Scientist: The target is a helix-turn-helix domain protein from Taylorella asinigenitalis.

Target sequence: MKASNFDVDSILNALIQDDPELKNHKKELKASLIQCKNKVFARKTVIDKNRVSNIRKKVGLSQSQFANQIGVSTSTLKSWEQGQRNPSGCALKLLNLIEKRPEIIDDL

Starting binder: SLPARRELVEFDADWVVESPLLRAYFERMRGKPGSRGPRAFQGSVLSEFPEKAEAARIELAELGELPEAEAQAMVDELLAAADAQ

Here is the predicted structure of the unmutated complex.
């Protein structure tokens, strides 16, 4: 199975295989890799919120208009665009579809 | 243009990797074939953004109109941006 997770121990072992002297800094390197993992997940949240806003702007609707068309509250849409909540379930599938085929917004 | 390219650049190695020891390691391994650590790190970062990886792969499939060297440079740049180097 392909790794879909940030596996700190696997990366650390690979680093030490490349440069055995890093074995003397194992705890520091592990802490640094954990810090990298945390920053990656924080940045993922930022990108996800920008994506919802970009989809809405692509179809040319205000927050209230877009929320109405996709069947969510304006408060819910704002929370997605601010990164406080992430779309899931049917909403995520609908957003994916609108991203690929913006013209369907007129049929909703 | 590549729709996710700017956002991949925002995951630049300088932003993600703050440890001087880890930065020095990545710099030493730069361009060394067979290095395991940079590949493992890059794969781990990219695995957390599968839609951006898929968008990049679609854009690369459309690069058939570019000279091979330019297409490879774009692939290397995207992977380097995801590599946190």
């Amino acid at each position: 199975m392909k790794a879909s997770n940030f596996d700190v121990d696997s990366i650390l072992n690979a680093l030490i295989q490349d440069d055995p002297e890093l074995k003397n800094h194992k705890k520091e390197l592990k802490a640094s890799l954990i810090q990298c993992k945390n920053k990656v997940f924080a940045r993922k949240t930022v990108i996800d919120k920008n994506r919802v806003s970009n989809i809405r702007k692509k179809v040319g609707l205000s927050q209230s208009q877009f929320a109405n068309q996709i069947g969510v509250s304006t408060s819910t849409l704002k929370s997605w665009e601010q990164g406080q909540r992430n779309p899931s379930g049917c909403a995520l599938k609908l957003l994916n579809l609108i991203e690929k085929r913006p013209e369907i917004i007129d049929d909703l | 243009s590549l729709p996710a390219r700017r956002e991949l650049v925002e995951f630049d190695a300088d932003w993600v990797v703050e440890s001087p020891l880890l930065r020095a390691y990545f710099e030493r391994m730069r361009g060394k074939p067979g290095s395991r650590g940079p590949r493992a790190f890059q794969g781990s970062v990219l695995s957390e953004f599968p839609e951006k990886a898929e968008a990049a792969r679609i854009e690369l499939a459309e690069l058939g109109e570019l000279p091979e060297a330019e297409a490879q440079a774009m692939v290397d740049e995207l992977l380097a941006a995801a590599d946190a180097q």

Colleague: All structures and binding outcomes here are computed predictions, not measurements.

Scientist: What does Glu7→Met + Pro38→Lys do to the binder?

Colleague: Glu7 has no stable target contact, and Pro38 only brushes target Asp18. Predicted binding is essentially unchanged, so the starting binder remains the parent sequence. Met7 stays unengaged and Lys38 grazes target Leu15 and Asp18, probably too lightly to matter.

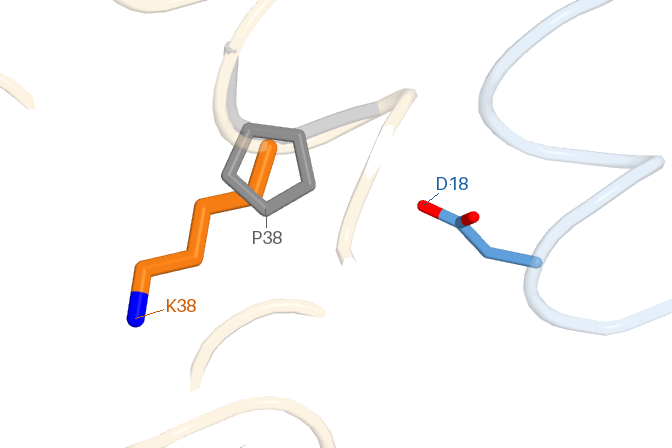
Pro38→Lys near target Asp18, with the old side chain gray, the new one orange and target residues blue. Dashes in these pictures mark polar contacts in a single prediction; some don't hold up in repeat predictions, and the text doesn't count them.

Scientist: And Leu22→Ile + Glu48→Pro?

Colleague: Leu22 rests on target Leu29, while Glu48, in helix 4, meets target Asn5, Val40, Phe41 and Lys44. The pair is predicted to impair binding. No reliable pose emerges; proline may disrupt the helix, though neither change is isolated.

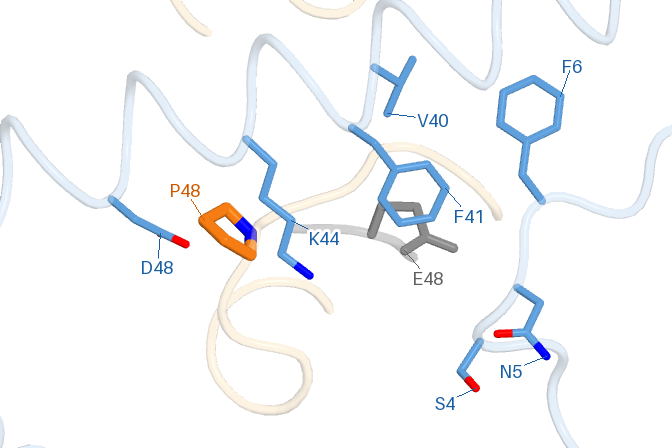
Glu48→Pro overlaid on the parent's pose, near target Asn5, Val40, Phe41 and Lys44.

Scientist: What about Ala40→Leu?

Colleague: Ala40, also in helix 4, scarcely reaches target Ile11 and Ala14. This change is predicted to improve binding and enters the parent sequence. Leucine lies against target Ser10 and Ile11, likely covering nonpolar surface that alanine leaves open.

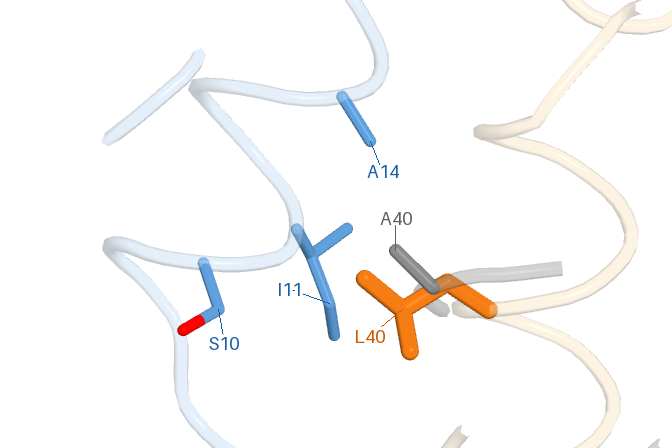
Ala40→Leu beside target Ser10, Ile11 and Ala14.

Scientist: How does Glu18→Asp + Leu21→Phe + Arg36→Glu fare?

Colleague: Glu18 forms a salt bridge with target Lys39, Leu21 touches target His25, Glu28 and Leu29, and Arg36 hydrogen-bonds to target Gln17 and Asp18. Together the changes are predicted to impair binding. Phe21 keeps most of leucine's contacts, but those polar links vanish. Their loss may explain the result, as may repulsion between Glu36 and target Asp18.

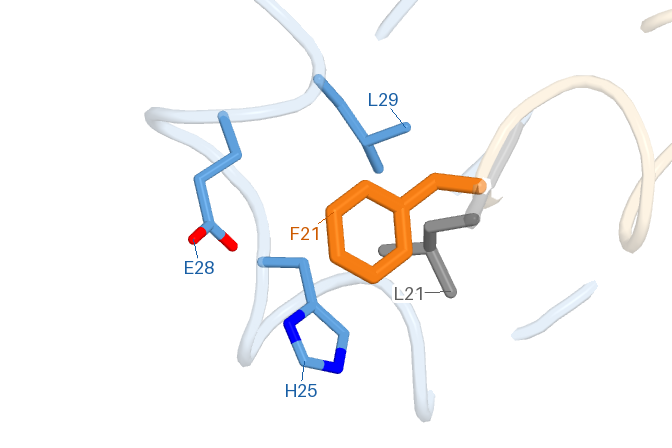
Leu21→Phe near target His25, Glu28 and Leu29, with the old binder overlaid on the new pose.

Scientist: And Arg36→Asn + Gln85→His?

Colleague: Arg36 has those same hydrogen bonds, and terminal Gln85 bonds to the target backbone at Asn5 and Asp7. The prediction is impaired binding. Asn36 retains just its backbone bond to target Asp18, and His85 only touches target Ser10, so lost hydrogen bonds are a plausible cause.

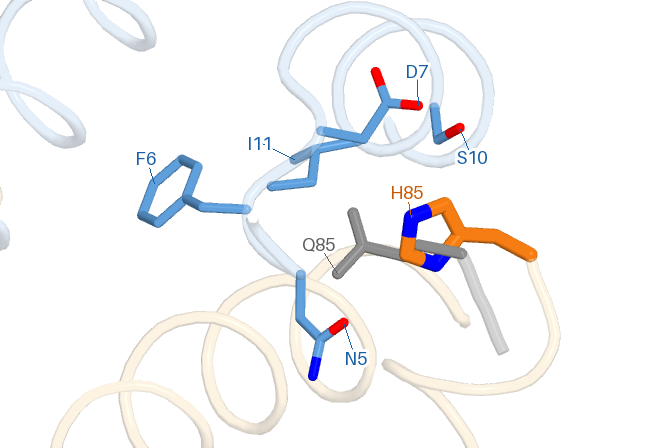
Gln85→His near target Asn5, Asp7 and Ser10.

Scientist: What happens with Val16→Gln + Met29→Asp + Gly37→Pro?

Colleague: Val16 sits against target Cys36 and Val40. Met29 touches target Asp18, to which Gly37's backbone hydrogen-bonds. This round is predicted to impair binding severely, leaving no dependable pose. Possible reasons include proline's missing amide hydrogen and the new negative charge near target Asp18.

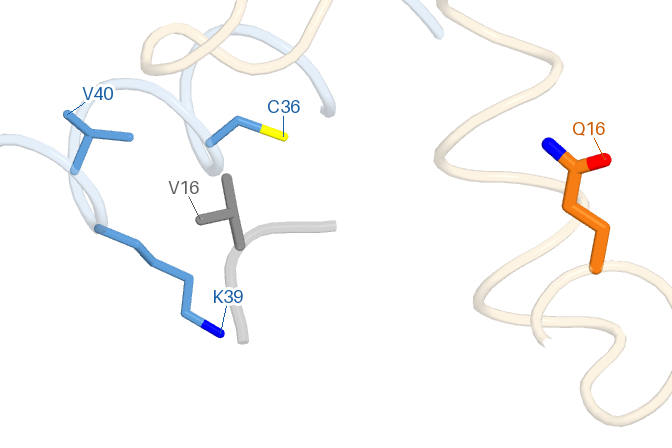
Val16→Gln overlaid on the parent's pose, near target Cys36, Lys39 and Val40.

Scientist: And with Ser19→Asp + Arg28→Tyr?

Colleague: The binder's loop residue Ser19 hydrogen-bonds to target Ser32, and Arg28 pairs with target Asp19. Predicted binding is greatly impaired, and the pose is uncertain. Tyrosine cannot replace the salt bridge, but either change could be responsible.

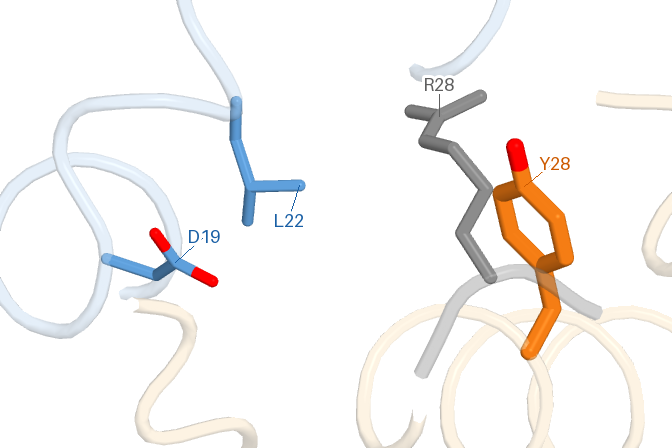
Arg28→Tyr near target Asp19 and Leu22.

Scientist: What about Leu21→Ile + Ala82→Asn + Gln85→Asn?

Colleague: Leu21 lies along target His25, Glu28 and Leu29, Ala82 skims target Asn5, and Gln85 bonds to the target backbone. These changes are predicted to impair binding. Ile21 additionally reaches target Leu22 and Asn82 settles against target Asn5, but the shorter Asn85 loses the hydrogen bonds, which may outweigh those gains.

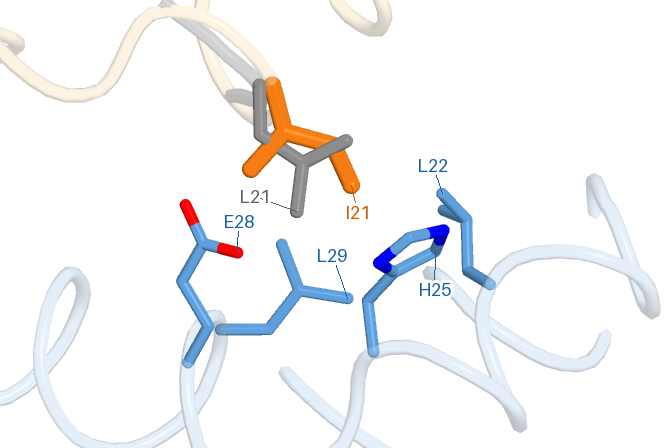
Leu21→Ile among target Leu22, His25, Glu28 and Leu29.

Scientist: How about Met29→Phe + Leu40→Ala + Ala84→Arg?

Colleague: Met29 touches target Asp18, Leu40 covers target Ser10 and Ile11, and Ala84 grazes target Lys2. Binding is predicted to be impaired. Phe29 adds contact with target Asp19, Arg84 finds no lasting partner, and Ala40 hardly reaches the target. Undoing the earlier leucine gain probably contributes.

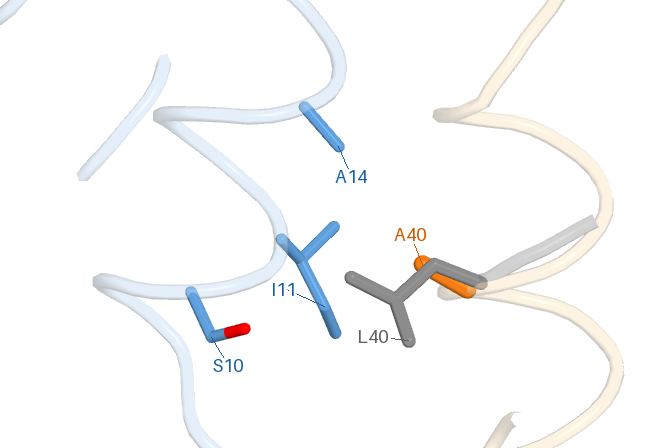
Leu40→Ala beside target Ser10, Ile11 and Ala14.

Scientist: And Trp15→Leu + Phe49→Tyr?

Colleague: Trp15 contacts target Lys39, Val40 and Arg43; Phe49 contacts target Val40, Arg43, Lys44 and Ile47. Predicted binding holds about level, so the parent sequence stays. Both replacements keep those neighbors, which may explain the tolerance. Tyr49 gains a hydrogen bond to target Val40's backbone, while Leu15 loses one to target Lys39.

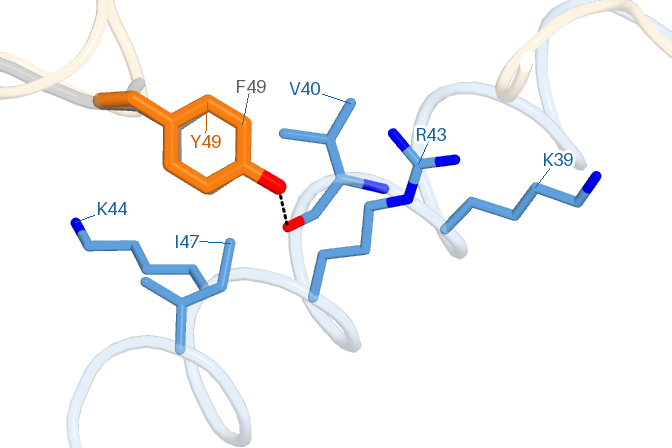
Phe49→Tyr near target Val40, Arg43, Lys44 and Ile47, with the old binder overlaid on the new pose.

Scientist: What does Leu22→Trp + Met29→His + Leu40→Trp do?

Colleague: Binder Leu22 sits loosely by target Leu29, Ser32 and Leu33, Met29 meets target Asp18, and Leu40 meets target Ser10 and Ile11. The combination is predicted to impair binding sharply. There is no trustworthy pose, but two added tryptophans may crowd the interface.

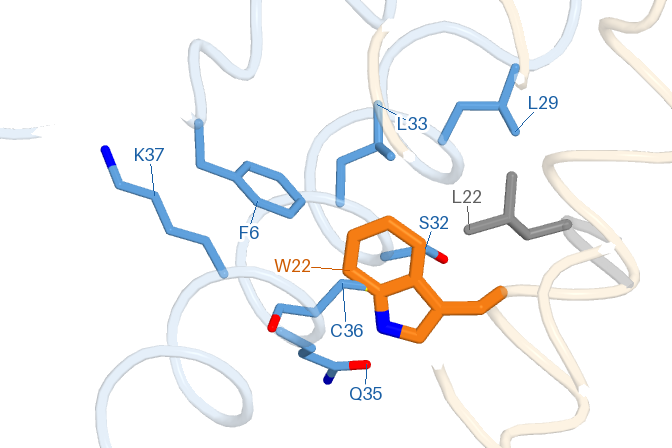
Leu22→Trp overlaid on the parent's pose, near target Leu29, Ser32, Leu33 and Cys36.

Scientist: And Trp15→Leu + Ser19→His + Glu48→Met?

Colleague: Trp15 contacts target Lys39, Val40 and Arg43, Ser19 bonds to target Ser32, and Glu48 lies on target Val40 and Phe41 while pairing with Lys44. This round is predicted to improve binding, and all three changes join the parent sequence. Leu15 keeps its neighbors, His19 keeps the bond and adds target Gln35, and Met48 touches target Met1, Val40, Phe41 and Lys44. Methionine may suit that largely nonpolar patch better than glutamate, though its share is not isolated.

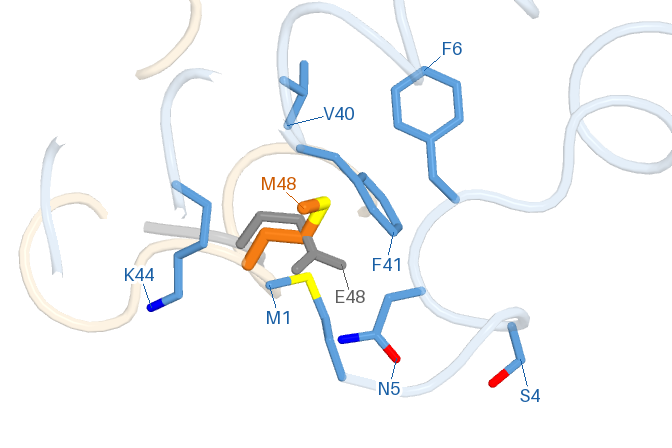
Glu48→Met near target Met1, Val40, Phe41 and Lys44.

Scientist: What about Ser44→Ala?

Colleague: Ser44, in helix 4, leans on target Phe6. Removing its hydroxyl is predicted to impair binding. Alanine still touches that ring, so local contacts don't explain the result; farther away, binder His19 switches its hydrogen bond from target Ser32 to Glu28.

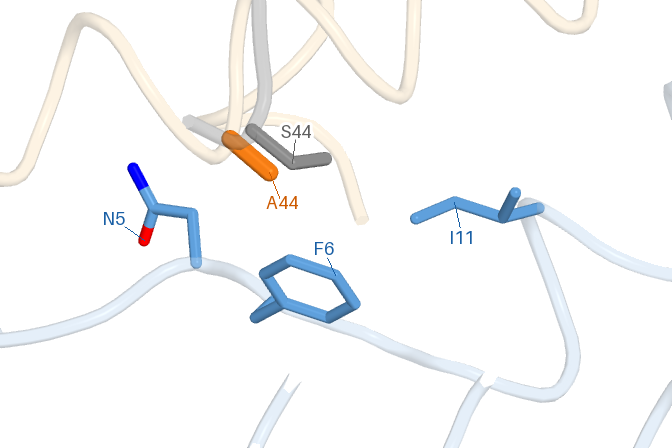
Ser44→Ala near target Asn5, Phe6 and Ile11.

Scientist: How does Tyr25→Phe + Glu59→Thr fare?

Colleague: Tyr25, in helix 3, nestles against target Leu15 and Leu22 and hydrogen-bonds to target Asp18; Glu59 has no consistent partner. The pair is predicted to impair binding heavily, with no reliable pose. Losing the tyrosine hydroxyl is a likely cause, although Thr59 could contribute.

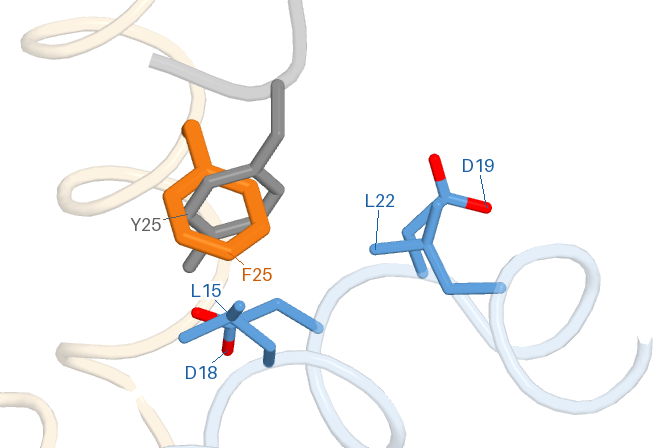
Tyr25→Phe overlaid on the parent's pose, near target Leu15, Asp18 and Leu22.

Scientist: And Pro38→Ala + Pro50→Ile?

Colleague: These prolines merely brush target Asp18 and Lys44, respectively. Replacing both is predicted to impair binding greatly. The pose is unresolved, and such light contacts don't explain the loss; perhaps the prolines help position helices 4 and 5.

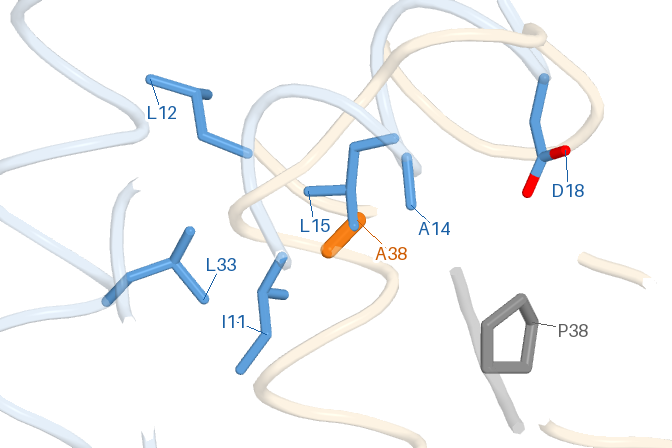
Pro38→Ala overlaid on the parent's pose, near target Ala14, Leu15 and Asp18.

Scientist: What happens with Lys52→Phe + Leu63→Asp?

Colleague: Both sit in helix 5 without steady contact with the target. The changes are predicted to improve binding and pass into the parent sequence. Phe52 lies against target Val40, Arg43 and Lys44, while Asp63 remains unengaged. The ring may help by covering valine and the hydrocarbon stems of the basic residues, but neither change appears alone.

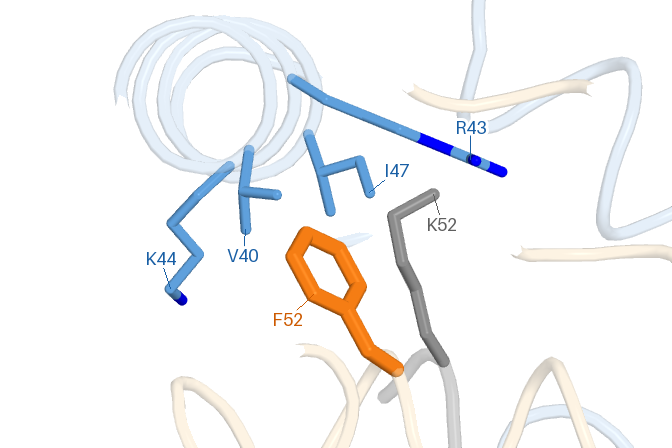
Lys52→Phe near target Val40, Arg43 and Lys44, with the old binder overlaid on the new pose.

Scientist: And Tyr25→Phe + Ser44→Ala?

Colleague: Tyr25 bonds to target Asp18, and Ser44 touches target Phe6. Severely impaired binding is predicted. Both replacements keep their neighbors, but the hydrogen bond disappears, the pose shifts, and binder Arg36 loses its bond to target Gln17. Ser44→Ala alone costs less in an earlier parent sequence, which again suggests that the tyrosine hydroxyl matters.

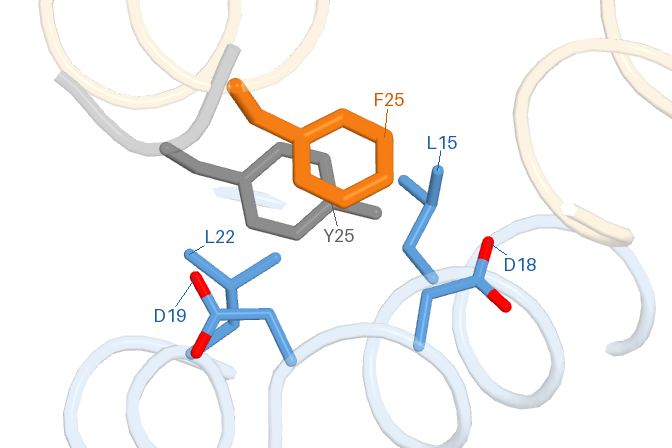
Tyr25→Phe near target Leu15, Asp18, Asp19 and Leu22.

Scientist: Which design comes out best overall?

Colleague: The one carrying Trp15→Leu + Ser19→His + Ala40→Leu + Glu48→Met + Lys52→Phe + Leu63→Asp. Together these are predicted to improve binding greatly over the start, with moderate confidence in the modelled interface.

Final binder: SLPARRELVEFDADLVVEHPLLRAYFERMRGKPGSRGPRLFQGSVLSMFPEFAEAARIELAEDGELPEAEAQAMVDELLAAADAQ

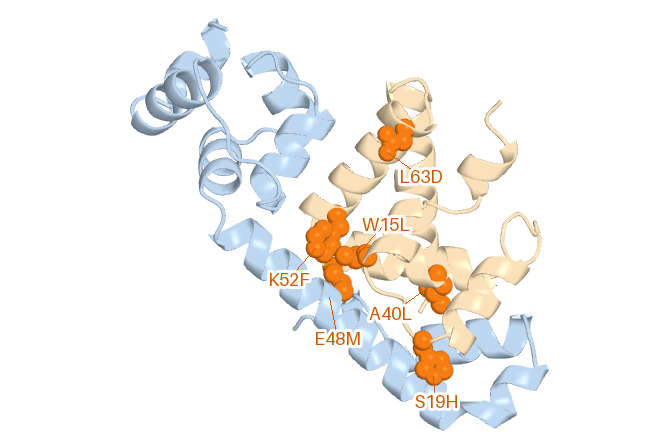
The final complex, with the target pale blue, the binder pale orange and side chains that differ from the start as orange spheres.

Scientist: So what does this target want from a binder?

Colleague: The predictions favor nonpolar side chains over several patches: binder Leu40 and Phe41 around target Ile11, binder Leu21 and Leu22 around target Leu29, and binder Leu15, Val45, Met48, Phe49 and Phe52 around target Val40. Beside target Phe6, they prefer serine to alanine at binder position 44.

They also favor specific polar partners for target Gln17, Asp18 and Asp19: the binder's Tyr25 hydroxyl, positively charged Arg28 and Arg36, and the Gly37 backbone. Mostly on the evidence of combined changes, they argue against removing those partners, adding acids near them, crowding positions 22 and 40 with tryptophan, shortening Gln85, putting proline at 37 or 48, or replacing Pro38 and Pro50 together.